# A nanobody against peptidyl-tRNA hydrolase

The target, peptidyl-tRNA hydrolase from Cloeon dipterum: MALVVRTDLQMKKGKIAAQCCHAAVGCYRQALRDTPELLAKWEMVGEPKIVLKCESELDMFDLHAKAMTLGFNTVLIRDAGHTQVAPGTVTALGVGPGEVESLVKGLKLL

The starting nanobody: QVQLVESGGGLVQAGGSLRLSCAASGFTFSPLYAAWYRQAPGKEREWVAAILADDGGTRYADSVKGRFTISRDNAKNTVYLQMNSLKPEDTAVYYCNVLGAGESREIDQYWGQGTQVTVSA

Computed backbone of the complex, before any changes:
């Protein structure tokens, strides 16, 4: 499972962690519904996760579109906070569980 | 309720042009991102182009770059795909995908039912 966060939003560590949790929960629910056997295999190997960063909203949407095209379970997370960001600002992307290495090989670790 | 209505598909000769439209109707929402996908018979669905709601930032698949232009009209809540210099390999069902702010922390996504584009040699 890959969890991608936007570093251009300057979120503090606690907020980053919460957004990653939302993304992981969303991916889990989608996998339970759509790919339960793949989910079970991922659980058996210890639920491996990797946390990565991206630097723009458009790059995050591009990753989401690519994940969908490749047939991964994927979820975008928004912050519903009262910041001065545009309504529906995305903060995190979840992809998988699955073999996500080819999708994320160009991204840097958070 | 939100509906996406695609239109503008049809049969066209190679080298021709078509303009696809995707109109959002029902409750008004502020889409974050709109995209066009396509699926040819026996092939996987392919991302084609995308546009952000605010700045009009755009991205294109390499296979359509320079030939297709995505645009939007926020007043009409409509997204367009201008397709020029069409090739037989552009033949597919074209789908509109819109991402918007829903009631949850997850971004809601909406899909149209698709419009057929057929490019004859």
């Amino acid at each position: 499972m890959a969890l991608v966060v936007r570093t251009d939003l300057q979120m503090k560590k606690g907020k980053i962690a919460a957004q990653c949790c939302h993304a992981a929960v969303g991916c889990y629910r989608q996998a339970l519904r759509d790919t339960p056997e793949l989910l079970a295999k991922w659980e058996m190997v210890g639920e491996p996760k990797i946390v990565l960063k991206c630097e723009s909203e458009l790059d995050m949407f591009d990753l989401h579109a690519k994940a969908m095209t490749l047939g991964f379970n994927t979820v975008l997370i928004r912050d519903a906070g009262h910041t001065q960001v545009a309504p529906g600002t995305v903060t995190a992307l979840g992809v998988g569980p699955g073999e996500v290495e080819s999708l994320v090989k160009g991204l840097k670790l958070l | 309720q939100v509906q996406l209505v695609e239109s503008g598909g049809g049969l066209v000769q190679a080298g021709g042009s078509l303009r696809l439209s995707c109109a959002a109707s029902g409750f008004t929402f502020s889409p974050l991102y709109a995209a066009w996908y396509r699926q040819a018979p026996g092939k996987e669905r392919e991302w084609v182009a995308a546009i952000l709601a605010d700045d009009g930032g755009t991205r294109y698949a390499d296979s359509v770059k320079g030939r297709f232009t995505i645009s939007r009209d926020n007043a009409k809540n409509t997204v367009y795909l201008q397709m020029n210099s069409l090739k037989p390999e552009d033949t597919a069902v074209y789908y509109c995908n819109v991402l918007g702010a829903g009631e949850s922390r997850e971004i809601d996504q909406y899909w149209g039912q698709g419009t057929q584009v057929t490019v004859s040699a």

The site combines a helical face (target Glu57 to Thr69), a strand (target Val75 to Arg78), the helical residues around target His22 and Arg29, and nearby loops. The nanobody's CDR3 runs along the strand, while its Tyr33, Leu52, Arg59, Leu99 and Trp111 meet the helical face.

All structures and binding outcomes here come from computation, not experiment. Numbering is sequential along each chain rather than by an antibody scheme, and residues are the nanobody's unless marked as the target's. Each variant is built on the baseline, the best design so far.

## The helical face and the strand

Would Tyr33→Leu, Arg59→Asp, Arg105→Met and Glu106→Gln strengthen the grip? No, the predicted grip is far weaker, with no reliable pose. In the baseline, Tyr33 rests on target Phe61, Arg59 forms salt bridges with target Asp59 and Asp62, Arg105 hydrogen-bonds to target His22, and Glu106 pairs with target Arg29. Placing an aspartate opposite two others plausibly causes repulsion, but any of the four replacements could contribute.

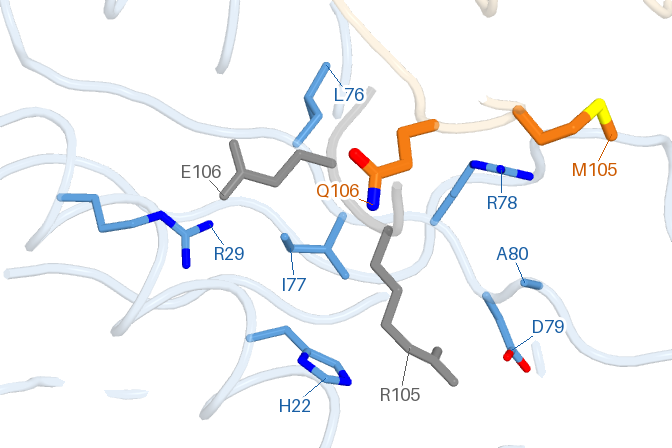
Arg105→Met and Glu106→Gln near target His22, Arg29 and Arg78, overlaid on the baseline pose, with old side chains gray, new ones orange and target residues blue. Throughout, dashed lines are the polar contacts of just the one model drawn; the text goes by what most predictions agree on, which may be fewer bonds.

How do Tyr33→Ile and Arg105→Ser alter recognition of the target? Predicted recognition worsens sharply, and the complex cannot be placed with confidence. Isoleucine lacks the ring that lies against target Phe61, and serine is probably too short to replace arginine against target His22.

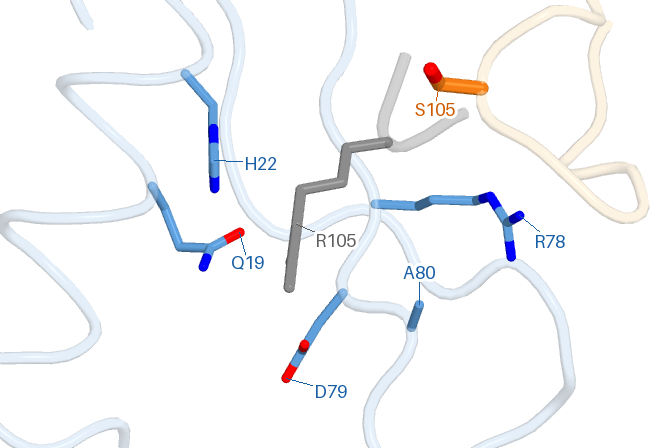
Arg105→Ser near target His22 and Arg78, overlaid on the baseline pose.

How does Leu52→Phe affect the thermodynamic favourability of binding? The computed favourability falls steeply, with no dependable pose. Leu52 nestles against target Leu58 and Phe61. Phenylalanine is also hydrophobic, so this single replacement suggests that size and shape matter here.

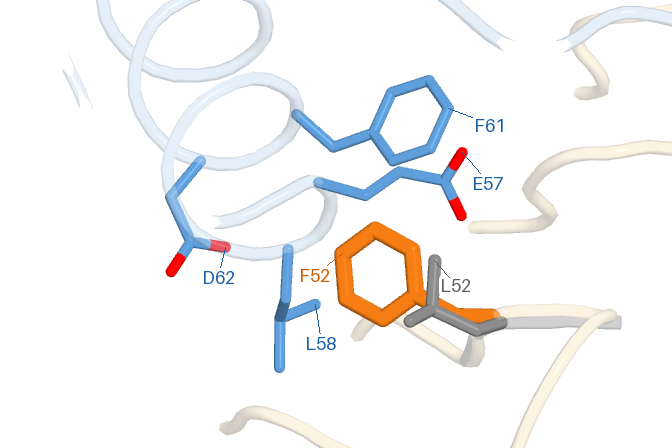
Leu52→Phe near target Leu58 and Phe61, overlaid on the baseline pose.

Is Glu106→Phe an upgrade over the baseline? No, it is a predicted downgrade, milder than the preceding ones, with an uncertain pose. Glu106 lies against target Val75 and pairs with target Arg29. A bulky, uncharged ring cannot form that salt bridge and may fit poorly.

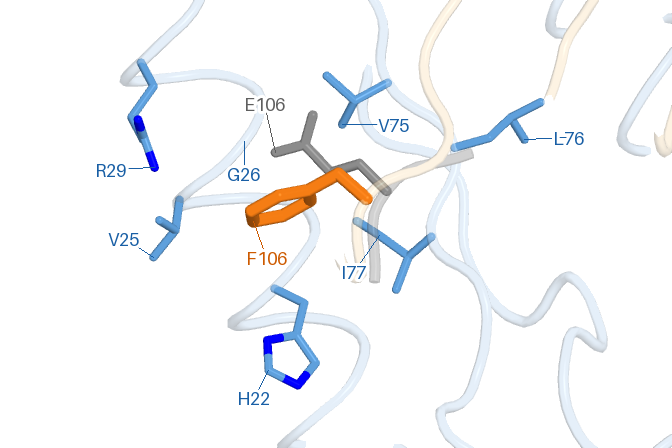
Glu106→Phe near target Arg29 and Val75.

Do Asp54→Gly, Arg59→Thr, Gly102→Arg and Arg105→Asn leave binding intact? No, modelled binding is severely impaired, and no convincing pose emerges. Asp54 has no stable contact to lose, but both original arginines do. Gly102 hydrogen-bonds through its backbone to target Arg78, so arginine there could bring two positive charges together.

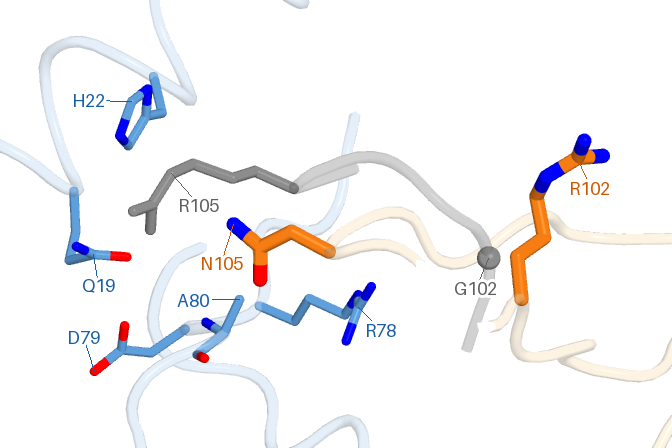
Arg105→Asn and Gly102→Arg near target His22 and Arg78, overlaid on the baseline pose.

## The rim of the interface

Would Pro31→Ile and Ala101→Pro tighten the hold? Yes, predicted binding strengthens, and this variant becomes the baseline. Position 31 makes no lasting contact before or after. Ala101 only grazes target Arg78 and Gly88, whereas Pro101 packs against that arginine and may stiffen CDR3. Neither replacement is tested alone, so the credit cannot be divided.

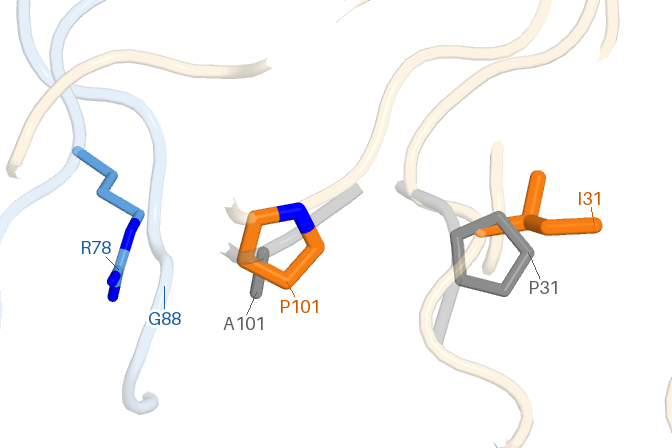
Ala101→Pro and Pro31→Ile, with target Arg78 and Gly88.

What does Asp55→Asn do to recognition? Predicted recognition is about the same, so the baseline stays. Neither side chain engages the target consistently, which may be why removing this CDR2 charge matters little.

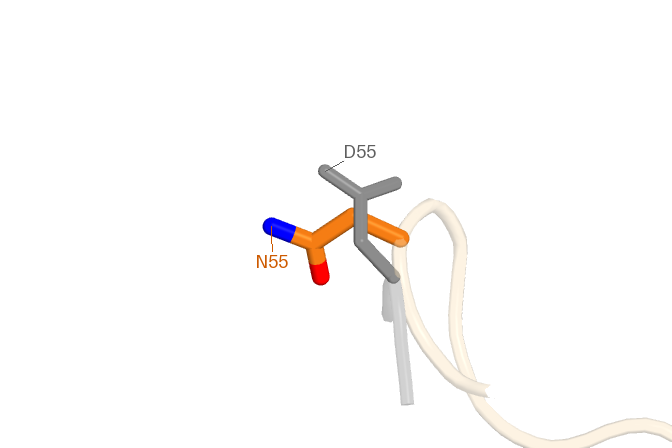
Asp55→Asn, with no target residue near enough to draw.

How does the favourability of binding respond to Gln109→Asn? It is essentially unaffected in the prediction, and the replacement is set aside. Both amides merely brush target His64 and Met68, so shortening the side chain seems to cost little.

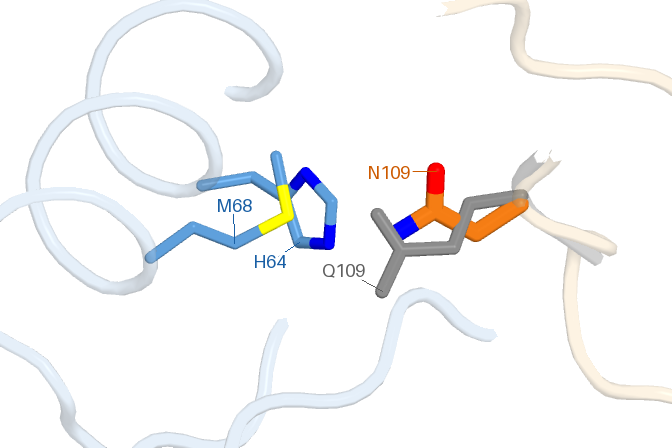
Gln109→Asn near target His64 and Met68.

Is Gly100→Ala an upgrade? Yes, it is a predicted upgrade and joins the baseline. The contacts do not explain it: neither residue steadily touches the target, and Asp54 now sits near the like charge of target Glu57. Alanine restricts the backbone more than glycine, so it may help hold CDR3 in shape.

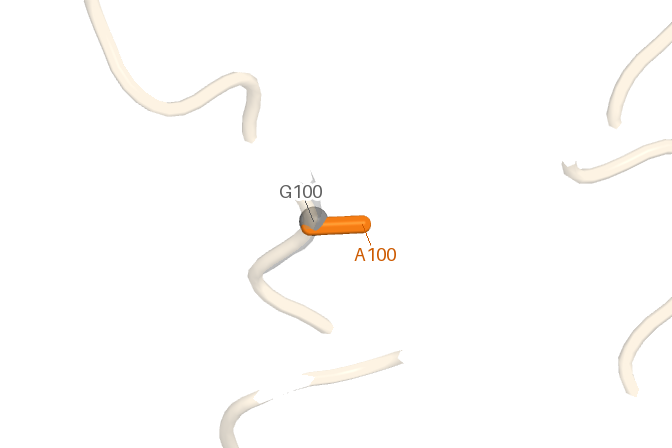
Gly100→Ala, with no target residue within drawing range.

## Around target Leu76 and Leu58

Does binding survive Arg59→Lys and Ile107→Met? Predicted binding is badly impaired, with no trustworthy pose. Lysine keeps the charge but lacks the broad guanidinium group that serves target Asp59 and Asp62. Methionine stays hydrophobic but lacks the branched shape that Ile107 fits against target Leu76, Arg78 and Val90. Either seemingly conservative replacement could be responsible.

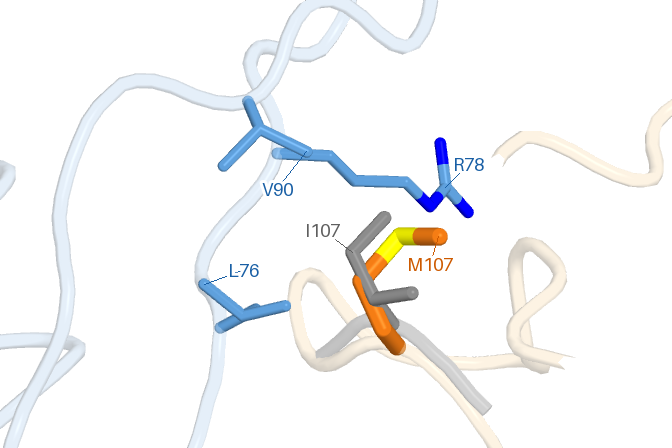
Ile107→Met near target Leu76, Arg78 and Val90.

Would Glu103→Tyr, Arg105→Leu, Glu106→Ser and Ile107→Val strengthen the grip? No, the computed grip is much weaker. Leu105 keeps the backbone hydrogen bond with target Arg78 and packs on target His22, Arg78 and Ala80, but loses the hydrogen bond to the histidine. Val107 loses both the backbone bond with target Leu76 and the packing on target Val90. Positions 103 and 106 make slight contact at most in either design, even Glu106 lacking its salt bridge in this baseline. Extra packing at 105 apparently cannot offset the losses.

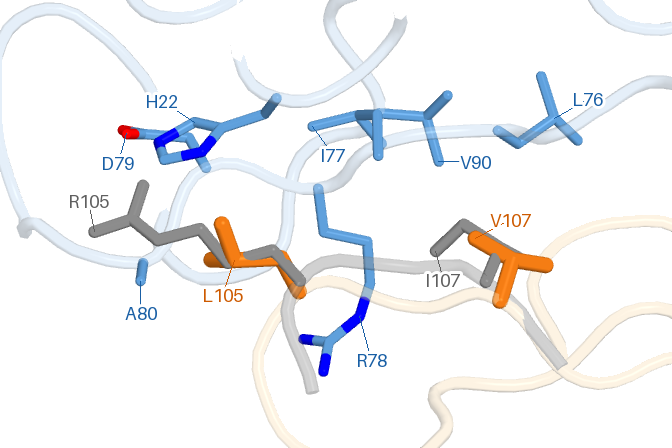
Arg105→Leu and Ile107→Val near target His22, Leu76, Arg78 and Val90.

How does Thr58→Ile change recognition? Modelled recognition hardly moves, and the baseline stands. A faint touch on target Leu58 disappears, while Pro101 gains packing on target Gly88. The added hydrophobic side chain finds no steady partner.

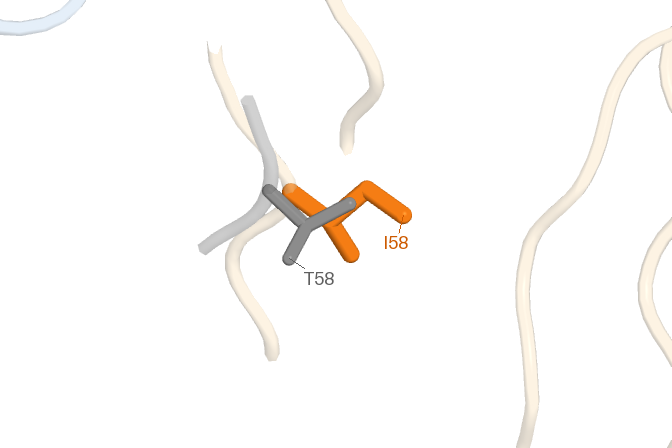
Thr58→Ile, with no target residue close enough to show.

## The three CDRs across the site

What happens to the favourability of binding with Tyr33→Arg, Leu52→Lys, Leu99→Phe and Arg105→Thr? The predicted favourability drops greatly, and the pose is unresolved. Tyr33, Leu52 and Leu99 all surround target Phe61 in the baseline. Two become charged and one grows, which likely suits this nonpolar patch poorly, while threonine probably cannot reach target His22.

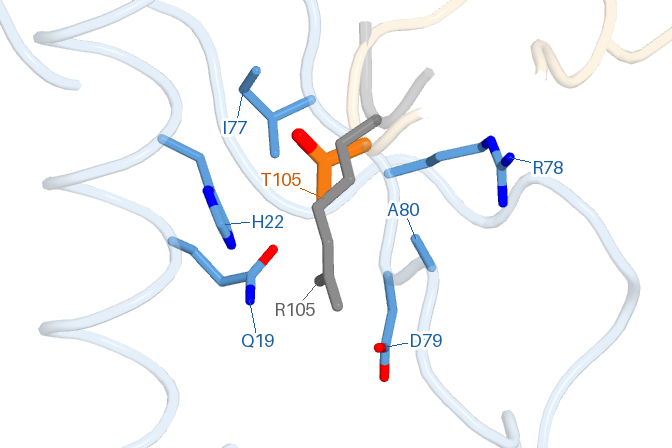
Arg105→Thr near target His22 and Arg78.

Are Tyr33→Ser, Leu52→Asp, Pro101→Trp and Ser104→Ala an upgrade? No, they are a large predicted downgrade, with no credible pose. Serine offers target Phe61 little surface, and aspartate brings negative charge where Leu52 touches target Glu57. Tryptophan may crowd target Arg78. Ser104 bonds to that arginine through its backbone, which alanine could in principle still do.

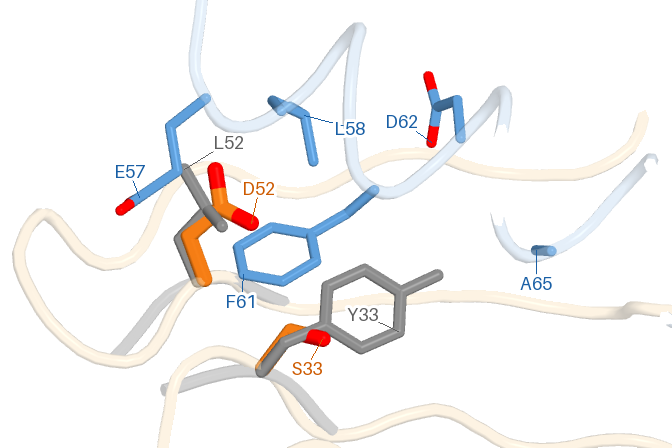
Leu52→Asp and Tyr33→Ser near target Glu57, Leu58 and Phe61, overlaid on the baseline pose.

Do Leu32→Gly, Leu52→Ala, Gly57→Ser and Arg105→Gly leave binding intact? No, computed binding suffers heavily, and the pose shifts. Ala52 keeps target Leu58 but loses target Glu57 and Phe61, and Gly105 retains only a backbone bond to target Arg78. Positions 32 and 57 remain marginal. Gly102, Ser104 and Ile107 lose their backbone bonds to the strand. Tyr33 gains contacts with target Leu58 and Asp62, apparently too little to compensate.

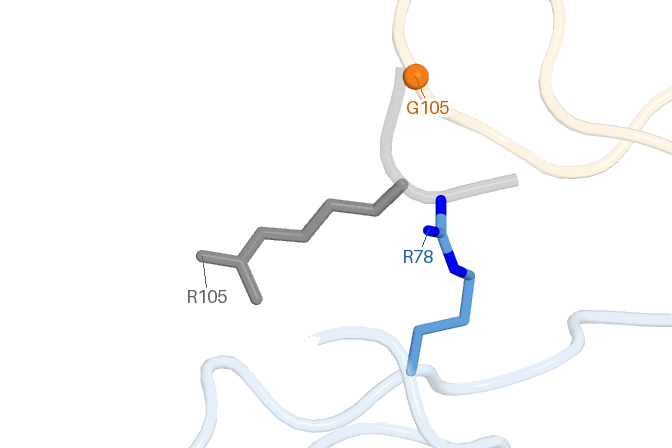
Arg105→Gly near target Arg78, with the old binder overlaid on the new pose.

Would Tyr33→Phe, Pro101→Gly, Arg105→Ser and Ile107→Val give a firmer hold? No, the predicted hold is far weaker, and the placement is unreliable. Phenylalanine keeps a ring for target Phe61, but the other three replacements trim side chains that pack on target Arg78, His22 and Leu76. Glycine may also loosen the loop.

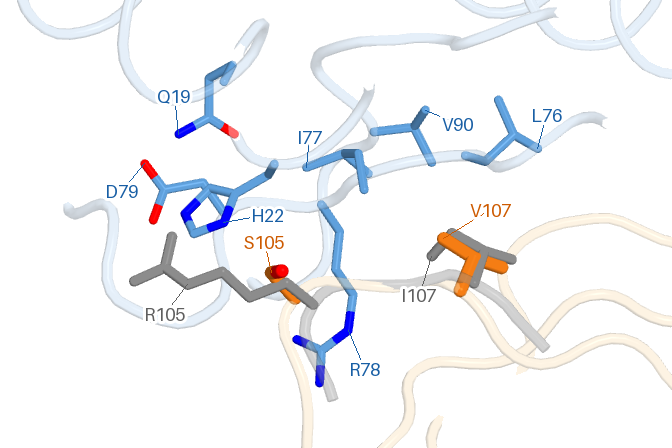
Arg105→Ser and Ile107→Val near target His22, Leu76 and Val90.

How do Ala53→Pro, Asp55→Asn, Gly57→Ala and Gln109→Asn alter recognition? Predicted recognition improves, and all four are carried forward. Positions 53 and 55 make no steady contact, and 57 still just skims target Leu58. Asn109 gives up the packing that Gln109 has on target Met68 in this baseline, and Trp111 regains it. Arg105 adds packing on target Ala80, and Asp54 no longer sits close to target Glu57. Both asparagines are neutral when tried alone on an earlier baseline, so proline and alanine may help by shaping CDR2, though no variant isolates them.

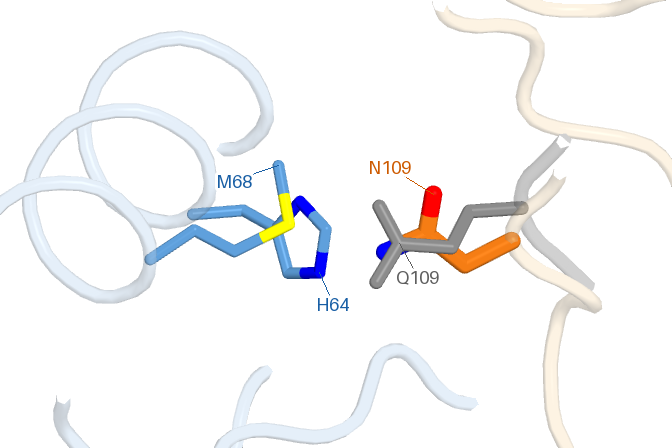
Gln109→Asn near target His64 and Met68.

## What the target wants

That last variant is the best overall: QVQLVESGGGLVQAGGSLRLSCAASGFTFSILYAAWYRQAPGKEREWVAAILPDNGATRYADSVKGRFTISRDNAKNTVYLQMNSLKPEDTAVYYCNVLAPGESREIDNYWGQGTQVTVSA

It carries Pro31→Ile, Ala53→Pro, Asp55→Asn, Gly57→Ala, Gly100→Ala, Ala101→Pro and Gln109→Asn. Its predicted binding is far better than the starting nanobody's, with moderate confidence in the modelled interface.

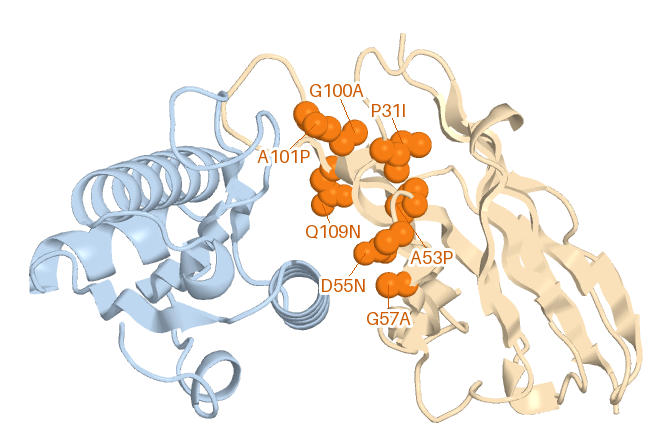
The final complex, with the target pale blue, the binder pale orange and side chains that differ from the start as orange spheres.

The predictions favor a CDR3 whose backbone bonds to target Arg78 through positions 102, 104 and 105, and to target Leu76 through 107. They favor arginine at 105 against target His22, glutamate at 106 near target Arg29, and branched isoleucine at 107 against target Leu76 and Val90. Every variant lacking Arg105 fares far worse, although each also carries other replacements.

On the helical face, they favor Tyr33, Leu52 and Leu99 around target Phe61, arginine at 59 for target Asp59 and Asp62, and Trp111 on target Met68. The clearest things to avoid are phenylalanine at 52 or 106, each unfavourable alone. Combinations that shrink the main contact side chains or put charges beside target Phe61 also fare poorly. The predicted gains come from the edges, where alanine at 100, and variants with proline at 101 or 53, may steady the loops while preserving the central contacts.